The starting design is a 79-residue helical minibinder against a probable nicotinate-nucleotide adenylyltransferase from unclassified Elusimicrobiota, whose sequence here may be a single domain. Structures and outcomes alike are computed by a predictive model, with nothing measured in a laboratory.

Target: MRIGIFGGSFDPVHCGHIHLAERMLKAHSLARVYFVPVKRSPFKSSSPLASAKDRLAMLNLALAGHPAFMVSSCELQRPAPSYTAHTVRFFRQKFPGAELCLMMGKDALRQFGKWKNSDFIRKECRLISIPRIGGISSSKIRARLASGRALPKKNLPGTVERYALKRKIY

Starting design: MTLKELYEHWDDYTDKIREFIKKKIPGIDPEDALKVFKANLKNFLNGEGQSFEEFIKSFIKDPKEAKEAYKEFLELFKK

Co-folded model of the target and the binder:
């Protein structure tokens, strides 16, 4: 059983994230993809704009129609910053016999040797490279939501857009 | 009743769940929430995803209100 671990801020999650996860599910024969929102990346200078709870809620809204996509709040239950080795240990304990596939961007893969406990992660996981999400970005979505502008429907699930606007997240 | 029984009889409780959502999570579309609640309950009952308690609490910012809301949700299905 292969399980993909897809970490990110998801601030907010958008259709680019979902499409990428669909591609990886097929390309690597994954049984599941777990979306794992971070509290704060040790490699980023700023925290996400949306609260941990709101990012988790938006993930839950976005993924309801995708039976192979799951949400894990494990990183949100730990003190910041979020370290990948702790998440890998959590998934190994939850799924002892699973093949864990850590989904990483090309830039993160280039710097992987500098990660805390990279040897442990390499032993426990297959590392799979994911492309950058082109054309759709959380920062552009945040700017449009903050200005009250309508978004193209293919950028953000309607459930997430309604939630973000009604809750005035951005 | 159990969360498994709630899932099996979901359609009988949608009005109660919709009213809970309106009262406790006023910033969400109740029909969006109903679909998401059902999907997350299914995942939880299959031993996957988040706990259903964490899922419900994710929509409520204040921790004390979140605890109270989850207790109230469970009360919907008693007697």

The binder sits with its second and third helices across the target helix bearing Lys53, Asn60 and Ala64. Its loop around Glu48 reaches the target's strands at Arg32, Tyr34 and Met70, while binder Ile28 and Asp32 meet the helix running through target Tyr163. Each mutant carries swaps in the binder and is compared with the parent sequence, the best design up to that point.

Ile28Glu + Ser58Val replaces a loop residue resting on target Leu61 and Tyr163 and a third-helix residue against target Leu56. The complex is predicted to be far more loosely bound. No reliable pose emerges; a charge on a hydrophobic patch is a plausible cause, though Val58 may contribute.

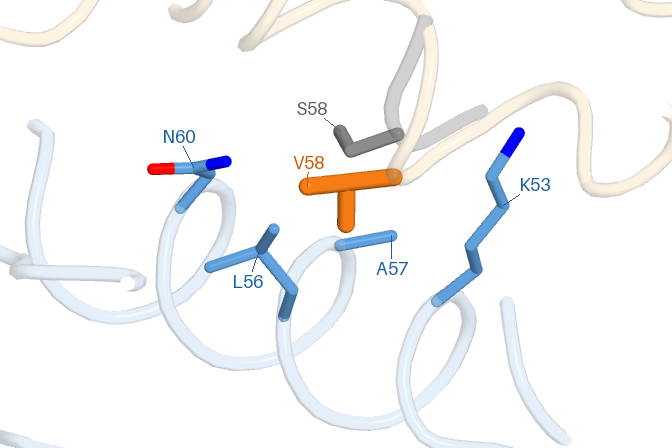
Ser58Val, laid onto the parent's pose near target Lys53, Leu56, Ala57 and Asn60, with the old side chain gray, the new one orange and target residues blue. Here and below, any dashes link polar atoms that lie close in one sampled model; the discussion ignores those that don't recur across predictions.

Glu54Arg reverses a third-helix charge that grazes target Gln77. The predicted outcome is a loss of binding. Arg54 only brushes target Ser73 and Gln77, and binder Phe59 loses its backbone hydrogen bond to target Arg167. Positive charge may suit this lysine- and arginine-rich surface poorly.

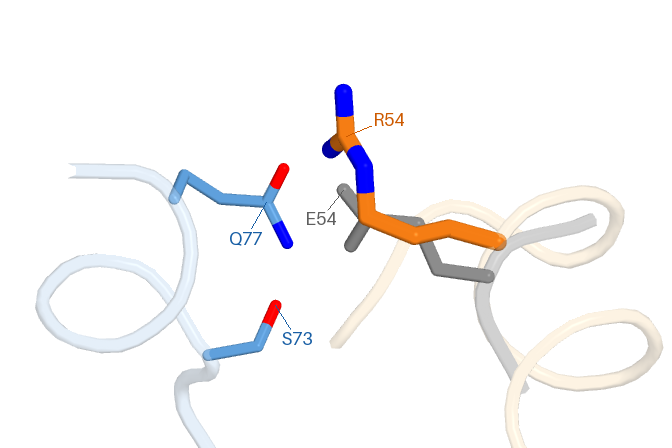
Glu54Arg beside target Ser73 and Gln77.

Lys57Ser shortens a third-helix residue whose backbone hydrogen-bonds to target Lys53. Predicted affinity rises, and the mutant becomes the parent sequence. The bond persists, and binder Phe59 gains contact with target Leu61. Removing a positive charge near Lys53 may relieve repulsion.

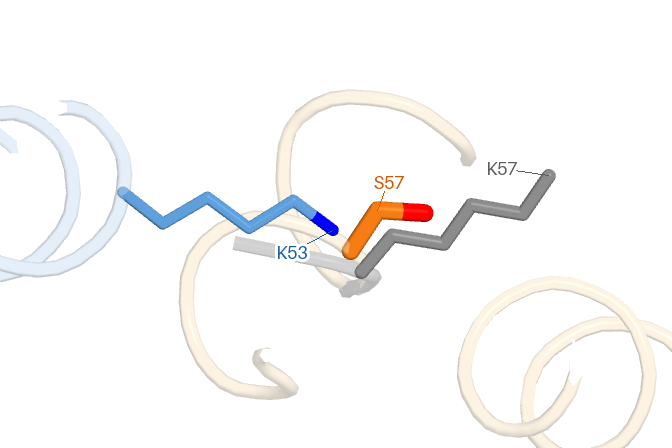
Lys57Ser beside target Lys53.

Val36Tyr enlarges a second-helix residue lying against target Asn60, Leu61 and Ala64. The computed effect on binding is negligible, and the parent stays. Tyr36 keeps Leu61 and Ala64, while binder Asp32 leaves target Thr159 and binder Pro26 and Phe59 reach target Arg167 and Tyr163, respectively. Gains and losses may cancel.

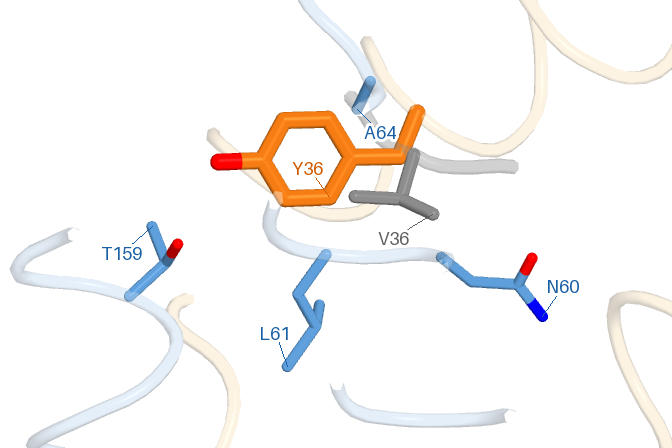
Val36Tyr with target Asn60, Leu61, Ala64 and Thr159.

Ile28Ser changes the loop residue that, in this parent, leans on target Tyr163. In the model it greatly impairs binding. Ser28 makes no lasting contact, although binder Phe59 reaches Tyr163. The aromatic ring probably needs more nonpolar surface than serine offers.

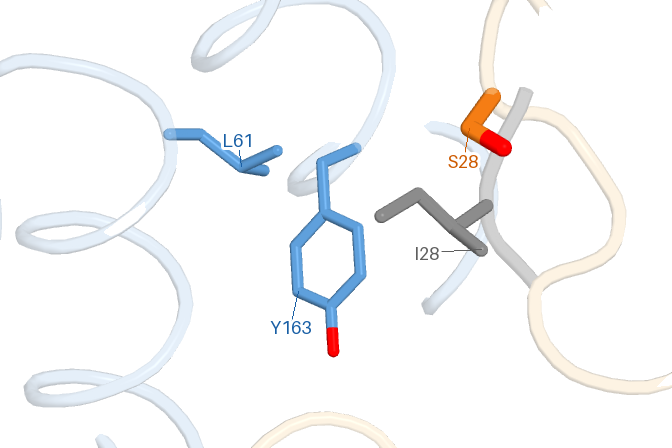
Ile28Ser near target Leu61 and Tyr163.

Asn40Asp + Ile60Met alters a second-helix residue skimming target Asn60 and a loop residue whose backbone bonds to target Lys53. This mutant is predicted to be much the weaker binder. The pose shifts: Asp40 has no steady partner, the Met60 backbone bonds to target Ser73 and Gln77, and binder Glu48 loses its salt bridge to target Arg32. Either swap could drive the displacement.

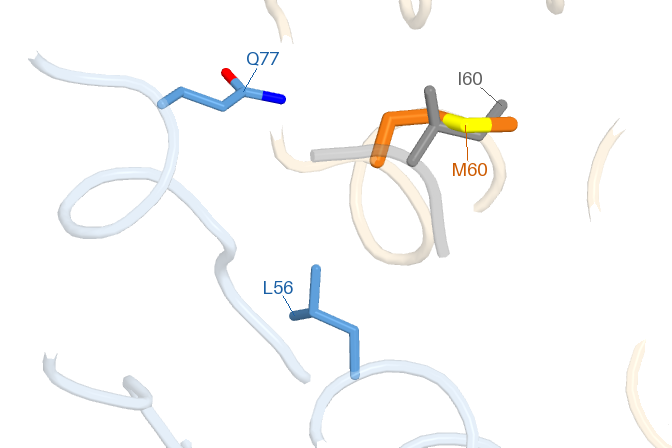
Ile60Met near target Leu56 and Gln77, with the old binder laid onto the new pose.

Glu48Ile + Ser57Glu changes the loop residue that pairs with target Arg32 and touches Met70, along with the serine bonded to target Lys53. The modelled complex seems more loosely bound. Glu57 retains the backbone bond, but Ile48 keeps only Met70, and binder Gly49 and Gln50 lose target Tyr34 and Val71. The missing salt bridge may loosen the loop, though the swaps are not separated.

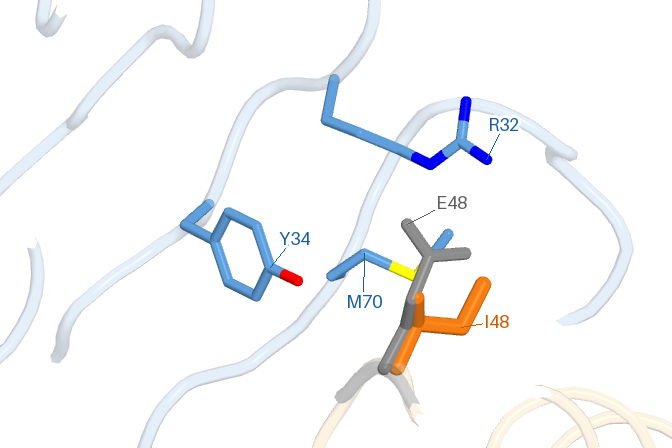
Glu48Ile with target Arg32, Tyr34 and Met70.

Ile25Ala + Gln50Lys replaces two loop residues, one grazing target Arg167, the other hydrogen-bonding to target Asn60 and touching Val71. The computed outcome is a large loss of binding. Ala25 loses contact, Lys50 reaches both partners without the hydrogen bond, and binder Ile28 and Glu48 give up target Tyr163 and the Arg32 salt bridge. Lysine may be a poor stand-in for the amide, but Ala25 could share responsibility.

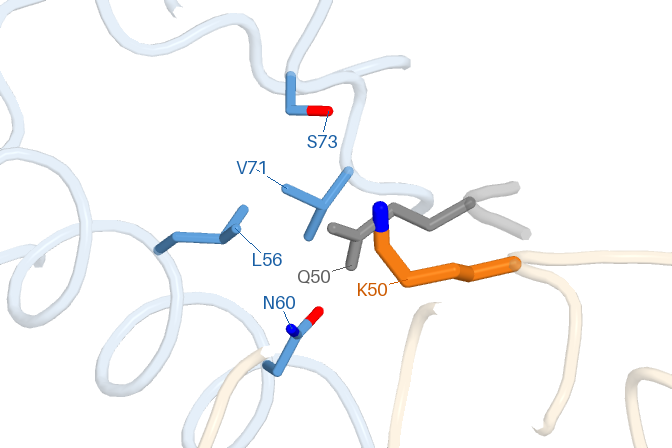
Gln50Lys with target Leu56, Asn60, Val71 and Ser73.

Ile28Val + Asn43Arg trims the residue on target Tyr163 and lengthens a second-helix residue against target Met70. Expected affinity rises, and both swaps enter the parent sequence. Val28 and Arg43 preserve those contacts, and Arg43 adds hydrogen bonds to the backbone of target Leu63, His66 and Phe69. Arginine suits the exposed carbonyls at a helix end, a likely source of the gain, although neither swap is tested alone.

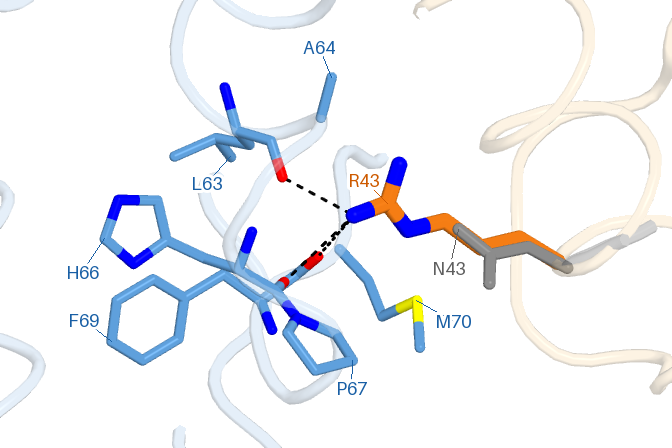
Asn43Arg with target Leu63, Ala64, His66, Pro67, Phe69 and Met70.

Glu48Leu + Glu54Ala removes the acid paired with target Arg32 and another that now hydrogen-bonds to target Gln77. The predicted effect on binding is unfavorable. Leu48 lies against target Arg32 and Met70 without a salt bridge, and Ala54 has no steady contact. Nonpolar contact apparently does not make up for the lost polar interactions.

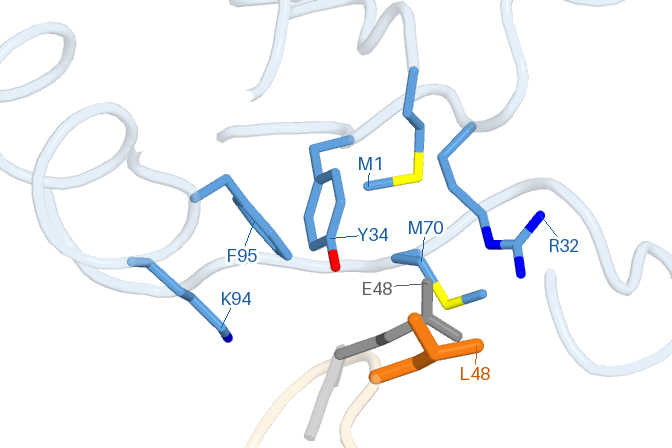
Glu48Leu among target Met1, Arg32, Tyr34, Met70, Lys94 and Phe95.

Phe59Tyr adds a hydroxyl to a third-helix ring that sits on target Ala57 and Leu61, with a backbone bond to target Arg167. Modelled binding is severely impaired. Tyr59 keeps Ala57 and reaches target Tyr163 but loses Leu61 and Arg167, while binder Ser58 loses a hydrogen bond to target Asn60. The site probably accommodates a polar ring tip poorly.

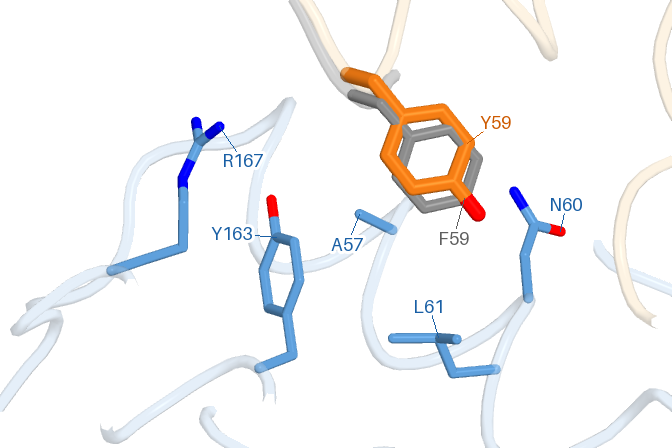
Phe59Tyr with target Ala57, Asn60, Leu61, Tyr163 and Arg167.

Val36Glu + Gln50Glu puts acids at two positions touching target Asn60, the first also against target Leu61 and Ala64, the second against Val71. The mutant is predicted to be a far weaker binder. The model cannot place it with confidence. Burying charge near these nonpolar residues is probably costly, whichever swap dominates.

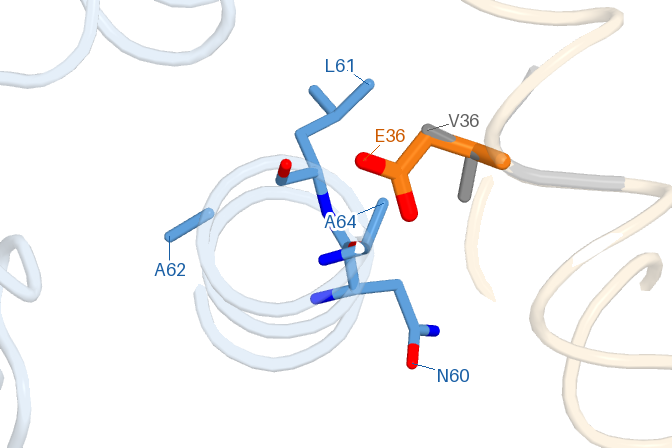
Val36Glu, laid onto the parent's pose near target Asn60, Leu61, Ala62 and Ala64.

Pro63Glu changes a fourth-helix residue in slight contact with target Lys53. The computed complex seems about as tightly bound, and the parent is retained. Glu63 forms a salt bridge with Lys53, but an ion pair at the rim may gain little over contact with water.

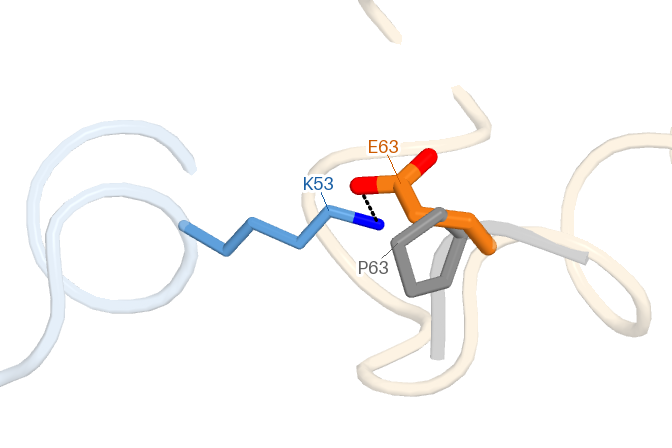
Pro63Glu beside target Lys53.

Gly27Asp + Phe55Met replaces a loop glycine skirting target Tyr163, Lys166 and Arg167 and a third-helix ring against target Asn60. The predicted outcome is a gain in binding, and both swaps are carried forward. Asp27 lies against Lys166 and forms a salt bridge with Arg167, while Met55 only grazes Asn60. Binder Gly49 and Gln50 gain backbone bonds to target Tyr34 and Val71, and binder Phe59 trades its Arg167 bond for contact with Tyr163. Charge pairing plausibly helps, but the credit cannot be divided.

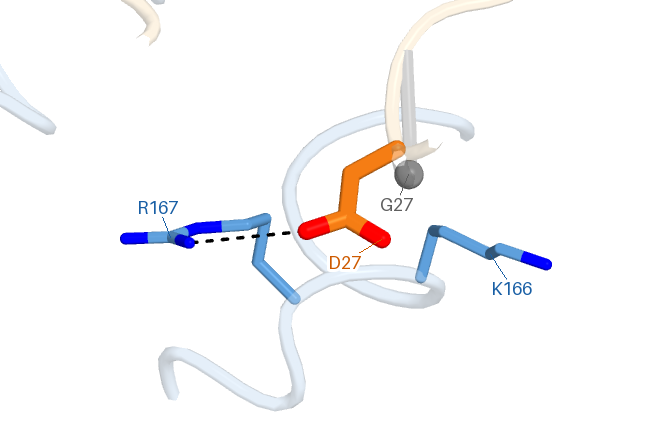
Gly27Asp beside target Lys166 and Arg167.

Phe59Glu + Pro63Ala changes the ring seated on target Ala57, Leu61 and Tyr163 and the proline near target Lys53. Predicted affinity falls sharply. No dependable pose results. Charge in the hydrophobic site is the likelier cause, since proline proved replaceable earlier.

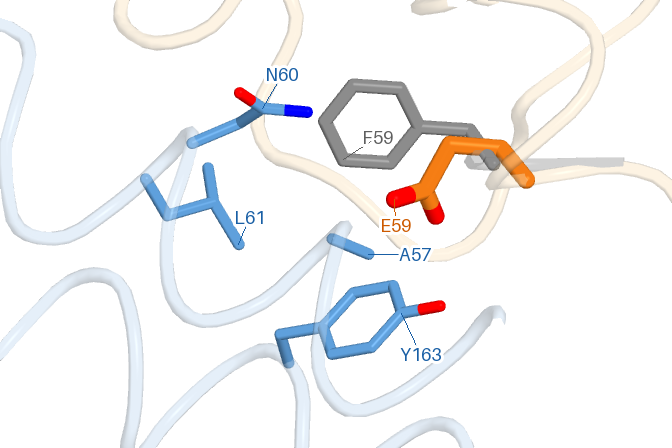
Phe59Glu, laid onto the parent's pose near target Ala57, Asn60, Leu61 and Tyr163.

Glu48Asp + Glu54Asp shortens the acid paired with target Arg32 and the one now bonded to target Ser73 and Gln77. The computed effect is essentially null, and the parent stands. Asp48 keeps the salt bridge and adds a hydrogen bond to target Tyr34, while Asp54 holds only Gln77. Charge seems to matter more than length here.

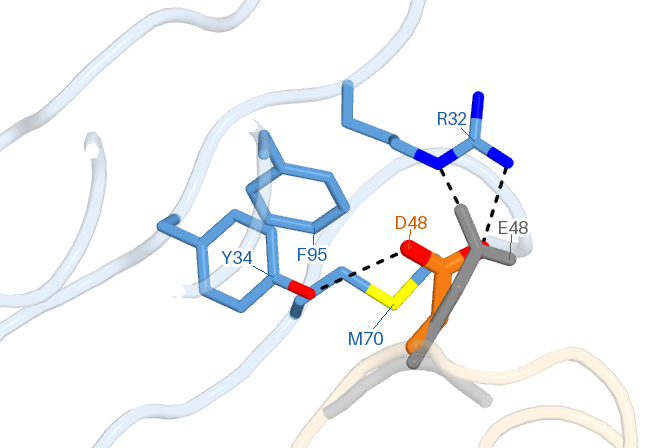
Glu48Asp with target Arg32, Tyr34, Met70 and Phe95.

The best design overall carries Gly27Asp + Ile28Val + Asn43Arg + Phe55Met + Lys57Ser. It is predicted to bind far better than the starting design, with a confidently modelled interface.

Final design: MTLKELYEHWDDYTDKIREFIKKKIPDVDPEDALKVFKANLKRFLNGEGQSFEEMISSFIKDPKEAKEAYKEFLELFKK

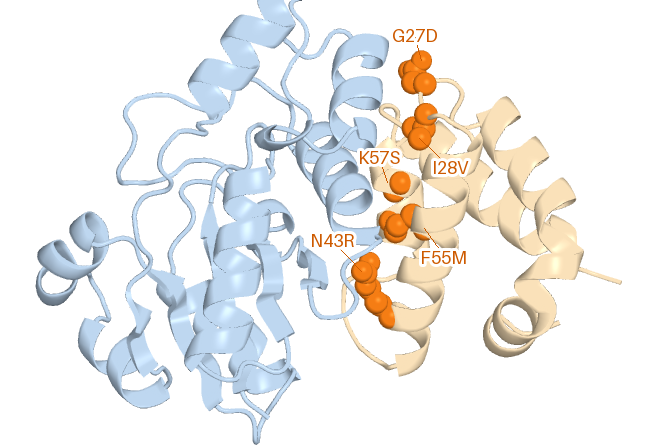
The final complex, with the target pale blue, the binder pale orange and side chains that differ from the start as orange spheres.

Against this target, the predictions favor a nonpolar center: phenylalanine at binder position 59 on target Ala57, Leu61 and Tyr163, valine or isoleucine at 28, and valine or tyrosine at 36. Around it they favor serine over lysine at 57 and, on the evidence of paired swaps, arginine at 43 for the target backbone, glutamine at 50 for target Asn60, and acids at 27, 48 and 54 for target Arg167, Arg32 and Gln77, respectively. They disfavor polar side chains at 28, a hydroxyl or charge at 59 and arginine at 54, and, less certainly, charge at 36 or 50 and a nonpolar residue at 48.